Our starting design was a nanobody modelled against a macro domain-containing protein from Ciona savignyi. It sat with CDR2 against a target helix, while CDR3 reached across a strand and the neighboring helices. Every structure and binding outcome here was computed, and nothing was measured.

The target sequence: AVLNVYKDDITEHVCDAILNASNPELNLLPGGVSGSIQTKGGKSIQKEMHEITSKQGNLFAGDAVSTLSGSLHNCQVIIHAVGPRWHENSHSQNCKYLQSCISSAMEEAEKRKLSSVAIPAISCGVFGGQPGTCVPLIVETVLDYFKQHRGSSIVQV

The starting nanobody: QVQLVESGGGLVQAGGSLRLSCAASGSDFSKLDMGWYRQAPGKQREVVATSFIYVGPVYADSVKGRFTISRDNDKNTVDLQMNNLKPEDTADYYCRARYFEGPGTAQIYWGQGTQVTVSS

In silico complex, binder last:
């Protein structure tokens, strides 16, 4: 597997799946990755997200679910990962929630047999996470995932 | 279809202990993230403790140091040991599982709940 780190607009990156930094309610909101997804991807993405919450209720930190990409042409799948809001829990617990949502997102890609995944800085910005903490943890979690899944279909992250 | 059965609730005096158990059936237990959630009257359901497959246990700050979540792969159960109980812990406790396998996105299942009452 190949791991690359870029400064880039994830909604323009060509990849089988991109992650959305989602809230527990699975609502696409203005701004950031979520806003770009809403603007570029059309209404079908939010509709599919609503169907998930209508059947199963809201998500919690550490969860991930996936939808098709609507009108986004750069990817096939959007993986909606719910990271922690850093002021709500202890540092150590927030790290574990972040790791879980990344591992869960990798599992979503794996079950759909996707080959590549693009990951934004989950939990940064309005969720209050520091990039100096979150980015290394995301990278470490991806590397640990591949150590445990030697036959993974995912070859680029 | 994942089925979850909770047990172990009841009435206990403040400072006491209870052990809740959630048995899972109908799925590969190794593919379940499982946790305990609670809901007090008039409040929203909140996380208590989660046993994530890849990360290990996570606890709400309000219960850290008092509650311990554990997983038994032989019995397909996830238990919550609750020590030093306080009246604030009074709630309906629910087992939740998130199943990674199967068609589509991951599926979430809830148990029916078990009542815990902590009297002062």
């Amino acid at each position: 597997a190949v791991l690359n780190v870029y400064k880039d607009d994830i909604t323009e990156h060509v990849c089988d799946a991109i992650l959305n930094a989602s809230n527990p309610e699975l609502n696409l909101l203005p701004g950031g990755v979520s806003g770009s997804i809403q603007t570029k991807g059309g209404k079908s993405i939010q509709k599919e997200m609503h169907e998930i919450t209508s059947k199963q209720g809201n998500l919690f930190a550490g969860d991930a679910v996936s939808t098709l990409s609507g009108s986004l042409h750069n990817c096939q799948v959007i993986i909606h990962a719910v990271g922690p809001r850093w002021h709500e829990n202890s540092h150590s617990q927030n790290c574990k929630y972040l790791q879980s949502c990344i591992s869960s997102a990798m599992e979503e890609a794996e079950k759909r047999k996707l080959s590549s995944v693009a990951i934004p800085a989950i939990s940064c910005g309005v969720f209050g996470g520091q990039p100096g903490t979150c980015v290394p943890l995301i990278v470490e979690t991806v590397l640990d995932y591949f150590k445990q899944h030697r036959g993974s279909s995912i070859v680029q992250v | 279809q994942v089925q979850l059965v909770e047990s172990g609730g009841g009435l206990v005096q403040a400072g006491g202990s209870l052990r809740l158990s959630c048995a899972a059936s109908g799925s590969d237990f190794s593919k379940l993230d499982m946790g305990w959630y609670r809901q007090a009257p008039g409040k929203q359901r909140e996380v208590v403790a989660t046993s994530f497959i890849y990360v290990g246990p996570v606890y709400a700050d309000s219960v850290k140091g008092r509650f311990t979540i554990s997983r038994d792969n032989d019995k397909n159960t996830v238990d919550l040991q609750m020590n030093n109980l306080k009246p604030e812990d009074t709630a309906d406790y629910y087992c939740r599982a998130r199943y990674f396998e199967g068609p589509g996105t991951a599926q979430i299942y809830w148990g029916q709940g078990t009542q815990v009452t902590v009297s002062s």

Numbering ran sequentially along each chain, with no antibody scheme. The binder's framework also took part, resting Tyr37 and Trp110 against target Phe60.

We began with V55L, R98H and T105S. In the binder's CDR2, Val55 had touched target Lys96, Gln99 and Ser100. In CDR3, Arg98 had formed a salt bridge to target Asp63 and a hydrogen bond to Ser104, while Thr105 had met target Ile52, Val65, Ser66 and Glu108. The model expected binding to fall sharply. It found no reliable pose, leaving the swaps' separate effects unclear.

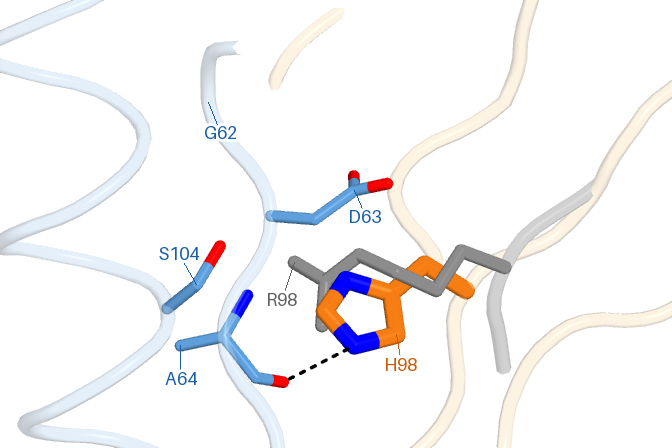
R98H near target Asp63 and Ser104, with the old side chain gray, the new one orange and target residues blue. Throughout, dashed lines are the polar contacts of just the one model drawn; the text goes by what most predictions agree on, which may be fewer bonds.

The next mutant, R98Q, changed only that arginine, the partner of target Asp63 and Ser104. Our calculations indicated that it strongly disfavored complex formation, and no dependable placement emerged. Glutamine can hydrogen-bond but is shorter and neutral, so arginine's charge or reach probably mattered.

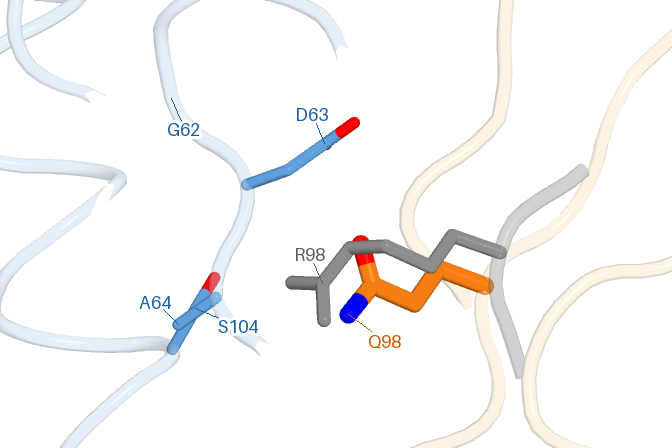
R98Q beside target Asp63 and Ser104.

F52Y altered a CDR2 ring that had rested on target Tyr97 and Ser100. This was likely a major setback for binding. The nanobody could not be placed with confidence, perhaps because the added hydroxyl lacked room or a polar partner.

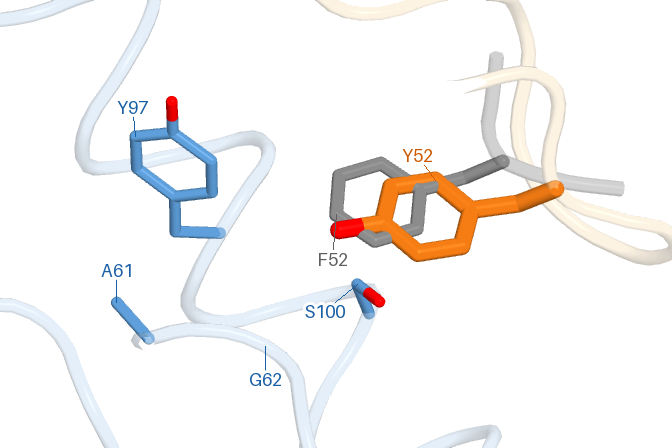
F52Y with target Gly62, Tyr97 and Ser100.

Then came R98G, F100L and Q107T, all in CDR3. Arg98 had paired with target Asp63, the Phe100 backbone had hydrogen-bonded to target Lys111, and Gln107 had grazed target Gln56. With these swaps, the nanobody plausibly bound far worse, according to the prediction. Its pose was uncertain, though losing the arginine may have been enough.

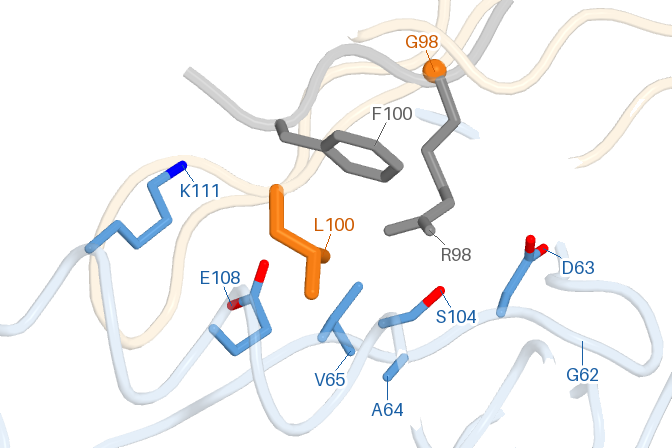
F100L and R98G laid onto the earlier pose, near target Asp63, Ser104, Glu108 and Lys111.

Another mutant combined Y54G, R98E and G102Y. Besides Arg98's salt bridge, this involved CDR2's Tyr54, which had lain against target Ser103 and hydrogen-bonded to Glu107 and His149, and the binder's Gly102, whose backbone had bonded to target Lys111. The combination seemed to hurt predicted binding badly. No clear pose resulted, but glutamate would be expected to repel target Asp63, and glycine could hardly fill a tyrosine's space.

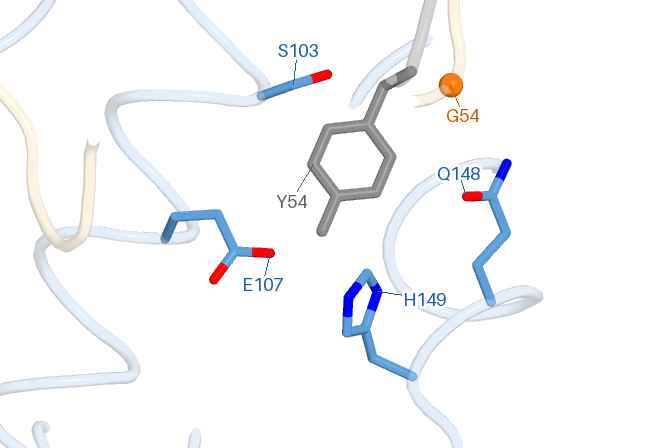
Y54G laid onto the earlier pose, near target Ser103, Glu107 and His149.

T105F replaced the CDR3 threonine that had nestled against target Ile52 and Val65 while hydrogen-bonding to Glu108 and the Ser66 backbone. The model expected binding to drop steeply and offered no trustworthy arrangement. A large ring without a hydroxyl probably suited this partly polar niche poorly.

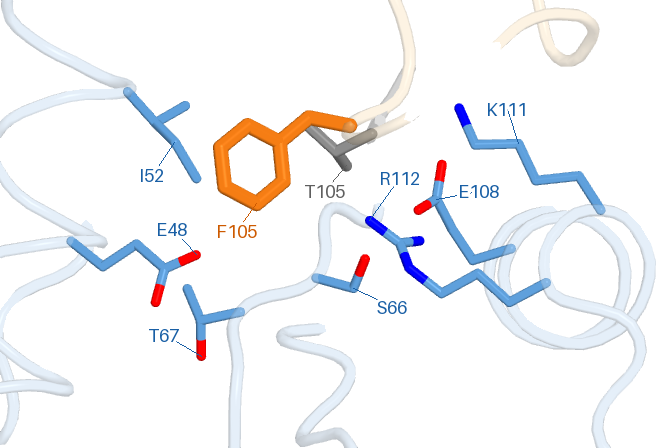
T105F among target Ile52, Ser66 and Glu108.

V55D, T105E and A106H came together. Val55 had leaned on the target helix around Ser100, Thr105 had occupied its niche, and the Ala106 backbone had bonded to target Glu108. Our calculations indicated that the trio strongly disfavored the complex, whose geometry stayed unresolved. An acid near target Glu108 was one possible cause, and a charge replacing valine's nonpolar contact was another.

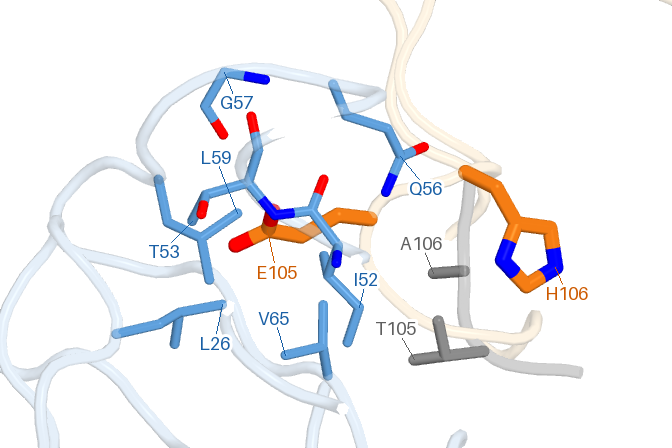
T105E and A106H laid onto the earlier pose, near target Ile52, Gln56 and Val65.

Next were D33N, Y59F and F100K. CDR1's Asp33 had brushed target Ser100 and Ser104, while the backbones of binder Tyr59 and Phe100 had bonded to target Gln93 and Lys111, respectively. With these in place, the nanobody was predicted to bind far worse. There was no convincing pose, and those glancing or backbone contacts did not explain the loss.

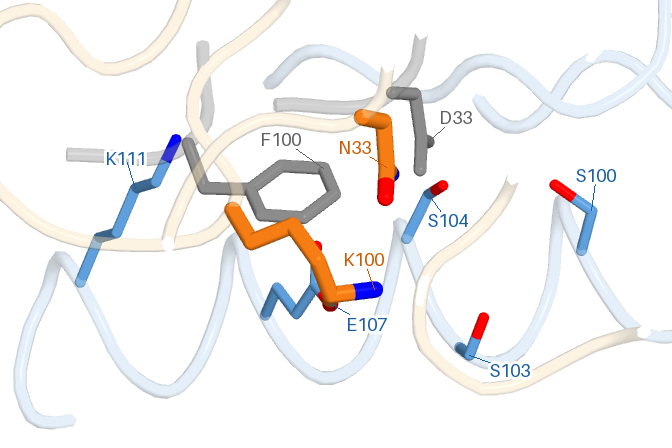
F100K and D33N with target Ser100, Ser104, Glu107 and Lys111.

F52I, R96K and R98G followed. Binder Phe52 had touched target Tyr97 and Ser100, both arginines had paired with target Asp63, and Arg96 had also lain on target Phe60. These swaps seemed very damaging to modelled binding. No credible placement survived, consistent with every earlier replacement of Arg98, though the other swaps may have contributed.

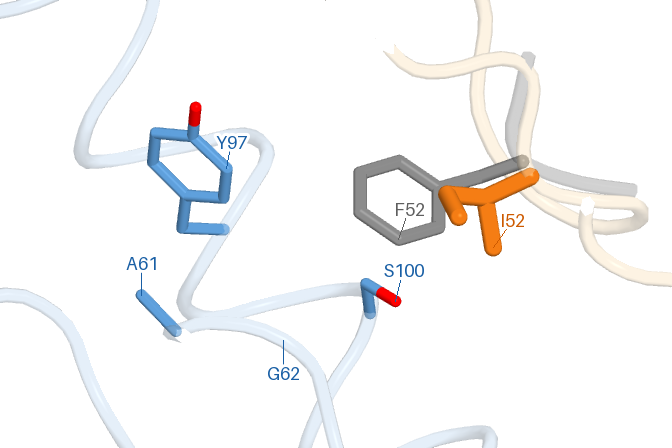
F52I laid onto the earlier pose, near target Gly62, Tyr97 and Ser100.

With the starting design still the current lead, Y59T changed a CDR2 residue whose backbone had hydrogen-bonded to target Gln93. The model expected binding to rise, and this mutant became the current lead. Threonine kept the same bond, so the contacts did not explain the gain. Its branched side chain may have steadied the local backbone.

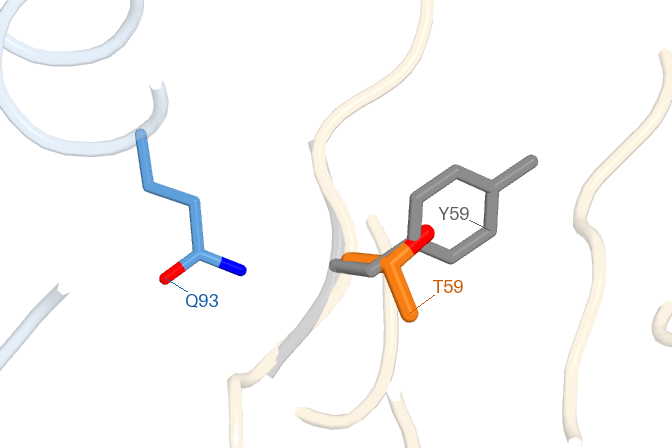
Y59T beside target Gln93.

Onto that lead went Y54R, V58I and Y99S. Tyr54 had met target Ser103, Glu107 and His149, Val58 had touched target Gln93, Lys96 and Tyr97, and the binder's Tyr99 had made no lasting contact. Our calculations indicated that the set favored complex formation, and all three swaps joined the current lead.

Arg54 formed a salt bridge with target Glu107 and hydrogen-bonded to His149, while binder Ile58 lay against target Lys96 and Tyr97. In the framework, Arg45 gained target Phe60 and Asp61 reached target Ser90 and Gln93, although binder Phe52 lost its packing. Matching the glutamate with a positive charge plausibly helped, but no swap was tested alone.

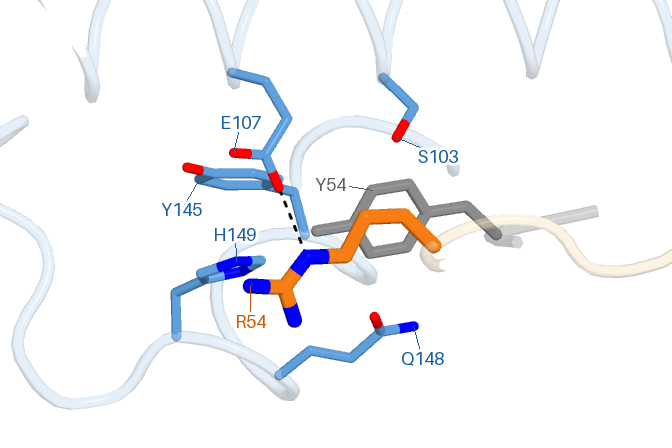
Y54R with target Ser103, Glu107 and His149.

G104D then replaced a CDR3 glycine whose backbone had bonded to target Lys111. It was likely a setback for binding relative to the current lead. The backbone bond moved to target Arg112, and binder Phe100 came off target Lys111. Some framework packing also disappeared, though binder Phe52 regained contact. The loop may have needed glycine's flexibility.

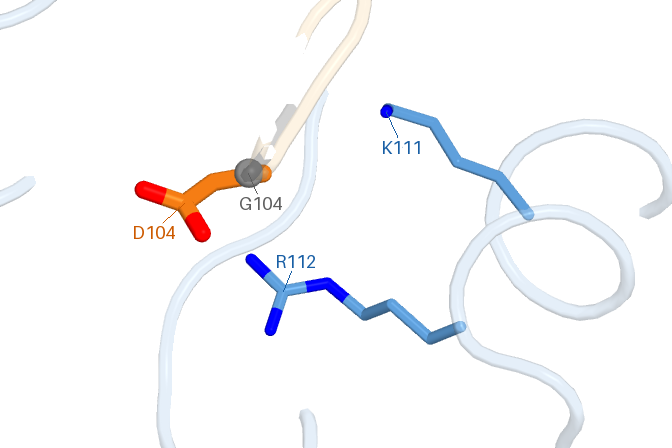
G104D near target Lys111 and Arg112.

Another mutant carried R54N, G104D and Q107G. Arg54 had engaged target Glu107 and His149, Gly104 had bonded to target Lys111, and Gln107 had skimmed target Gln56. So altered, the nanobody plausibly bound worse than the current lead in the model. Asn54 touched only target Ser103, Gly107 made no stable contact, and Arg98 lost its bridge to target Asp63. Asp104 kept the bond to target Lys111 this time, so the missing salt bridges offered a likelier explanation.

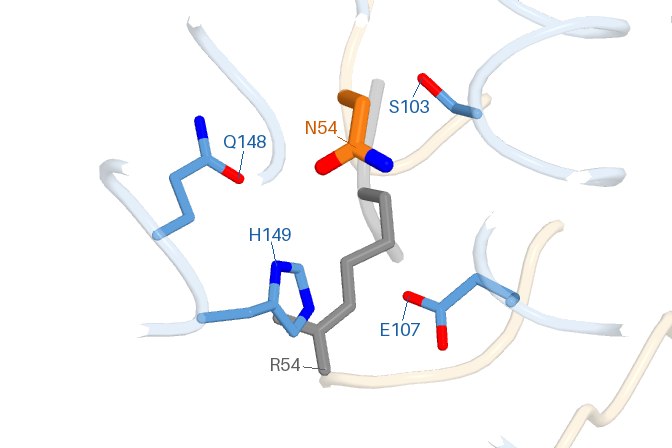
R54N with target Ser103, Glu107 and His149.

V55L lengthened a CDR2 side chain that, in the current lead, had rested on target Ser100. It seemed to hurt predicted binding severely. Leucine touched both target Gln99 and Ser100, but binder Thr105 lost its packing on target Ser66, and Trp110 its bond to the target's Gln56 backbone. Extra bulk may have shifted the nanobody at the expense of distant contacts.

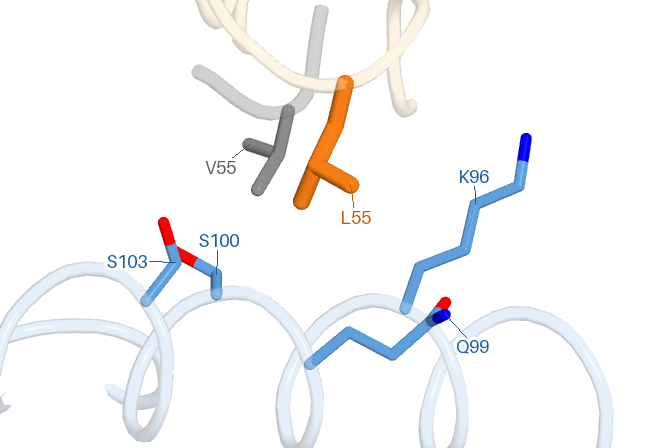
V55L against target Lys96, Gln99 and Ser100.

V55I, F100L and P103K were also made on the current lead. Val55 had touched target Ser100, Phe100 had covered target Glu107, Glu108 and Lys111, and Pro103 had just reached that lysine. The model expected binding to fall a long way. Ile55 spread onto target Lys96 and Gln99, Leu100 lost target Glu108, and Lys103 stayed peripheral. Binder Arg98 traded target Asp63 for Glu107, which also lay close to the binder's like-charged Asp33. Disturbed charge pairing may have been responsible, though no single swap could be blamed.

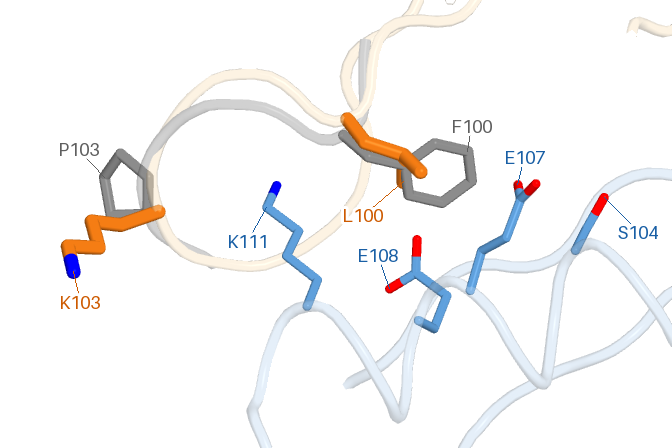
F100L and P103K near target Glu107, Glu108 and Lys111.

The best design overall carried Y54R, V58I, Y59T and Y99S. It was predicted to bind far better than the start, with moderate confidence in its interface.

Its sequence: QVQLVESGGGLVQAGGSLRLSCAASGSDFSKLDMGWYRQAPGKQREVVATSFIRVGPITADSVKGRFTISRDNDKNTVDLQMNNLKPEDTADYYCRARSFEGPGTAQIYWGQGTQVTVSS

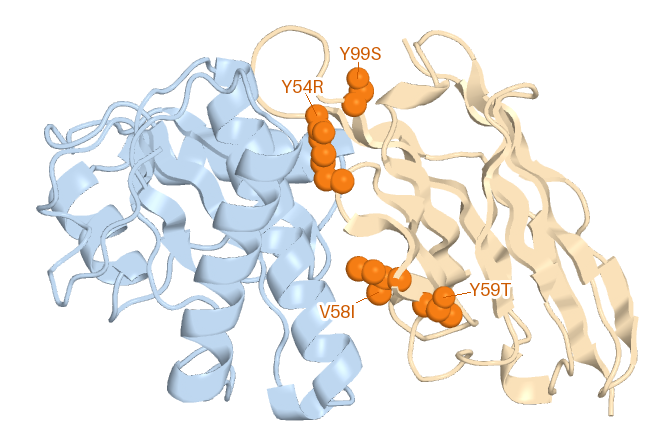
The whole final complex, with the target pale blue, the binder pale orange and side chains that differ from the start as orange spheres.

So what did this target want? The predictions favored binder arginines facing its acids, with Arg96 and Arg98 at target Asp63 and Arg54 at target Glu107. They favored a small, hydroxyl-bearing Thr105 by target Ser66 and Glu108, and a CDR3 backbone, including Gly104, free to bond to target Lys111. The binder's aromatic Phe100 covered that helix, while its Tyr37 and Trp110 met target Phe60. In CDR2, they preferred compact Val55, Thr59 and, as part of a group, Ile58.

The changes to avoid, by these predictions, were replacing binder Arg98, adding bulk at binder positions 55 or 105, putting aspartate at 104, and giving Phe52 a hydroxyl.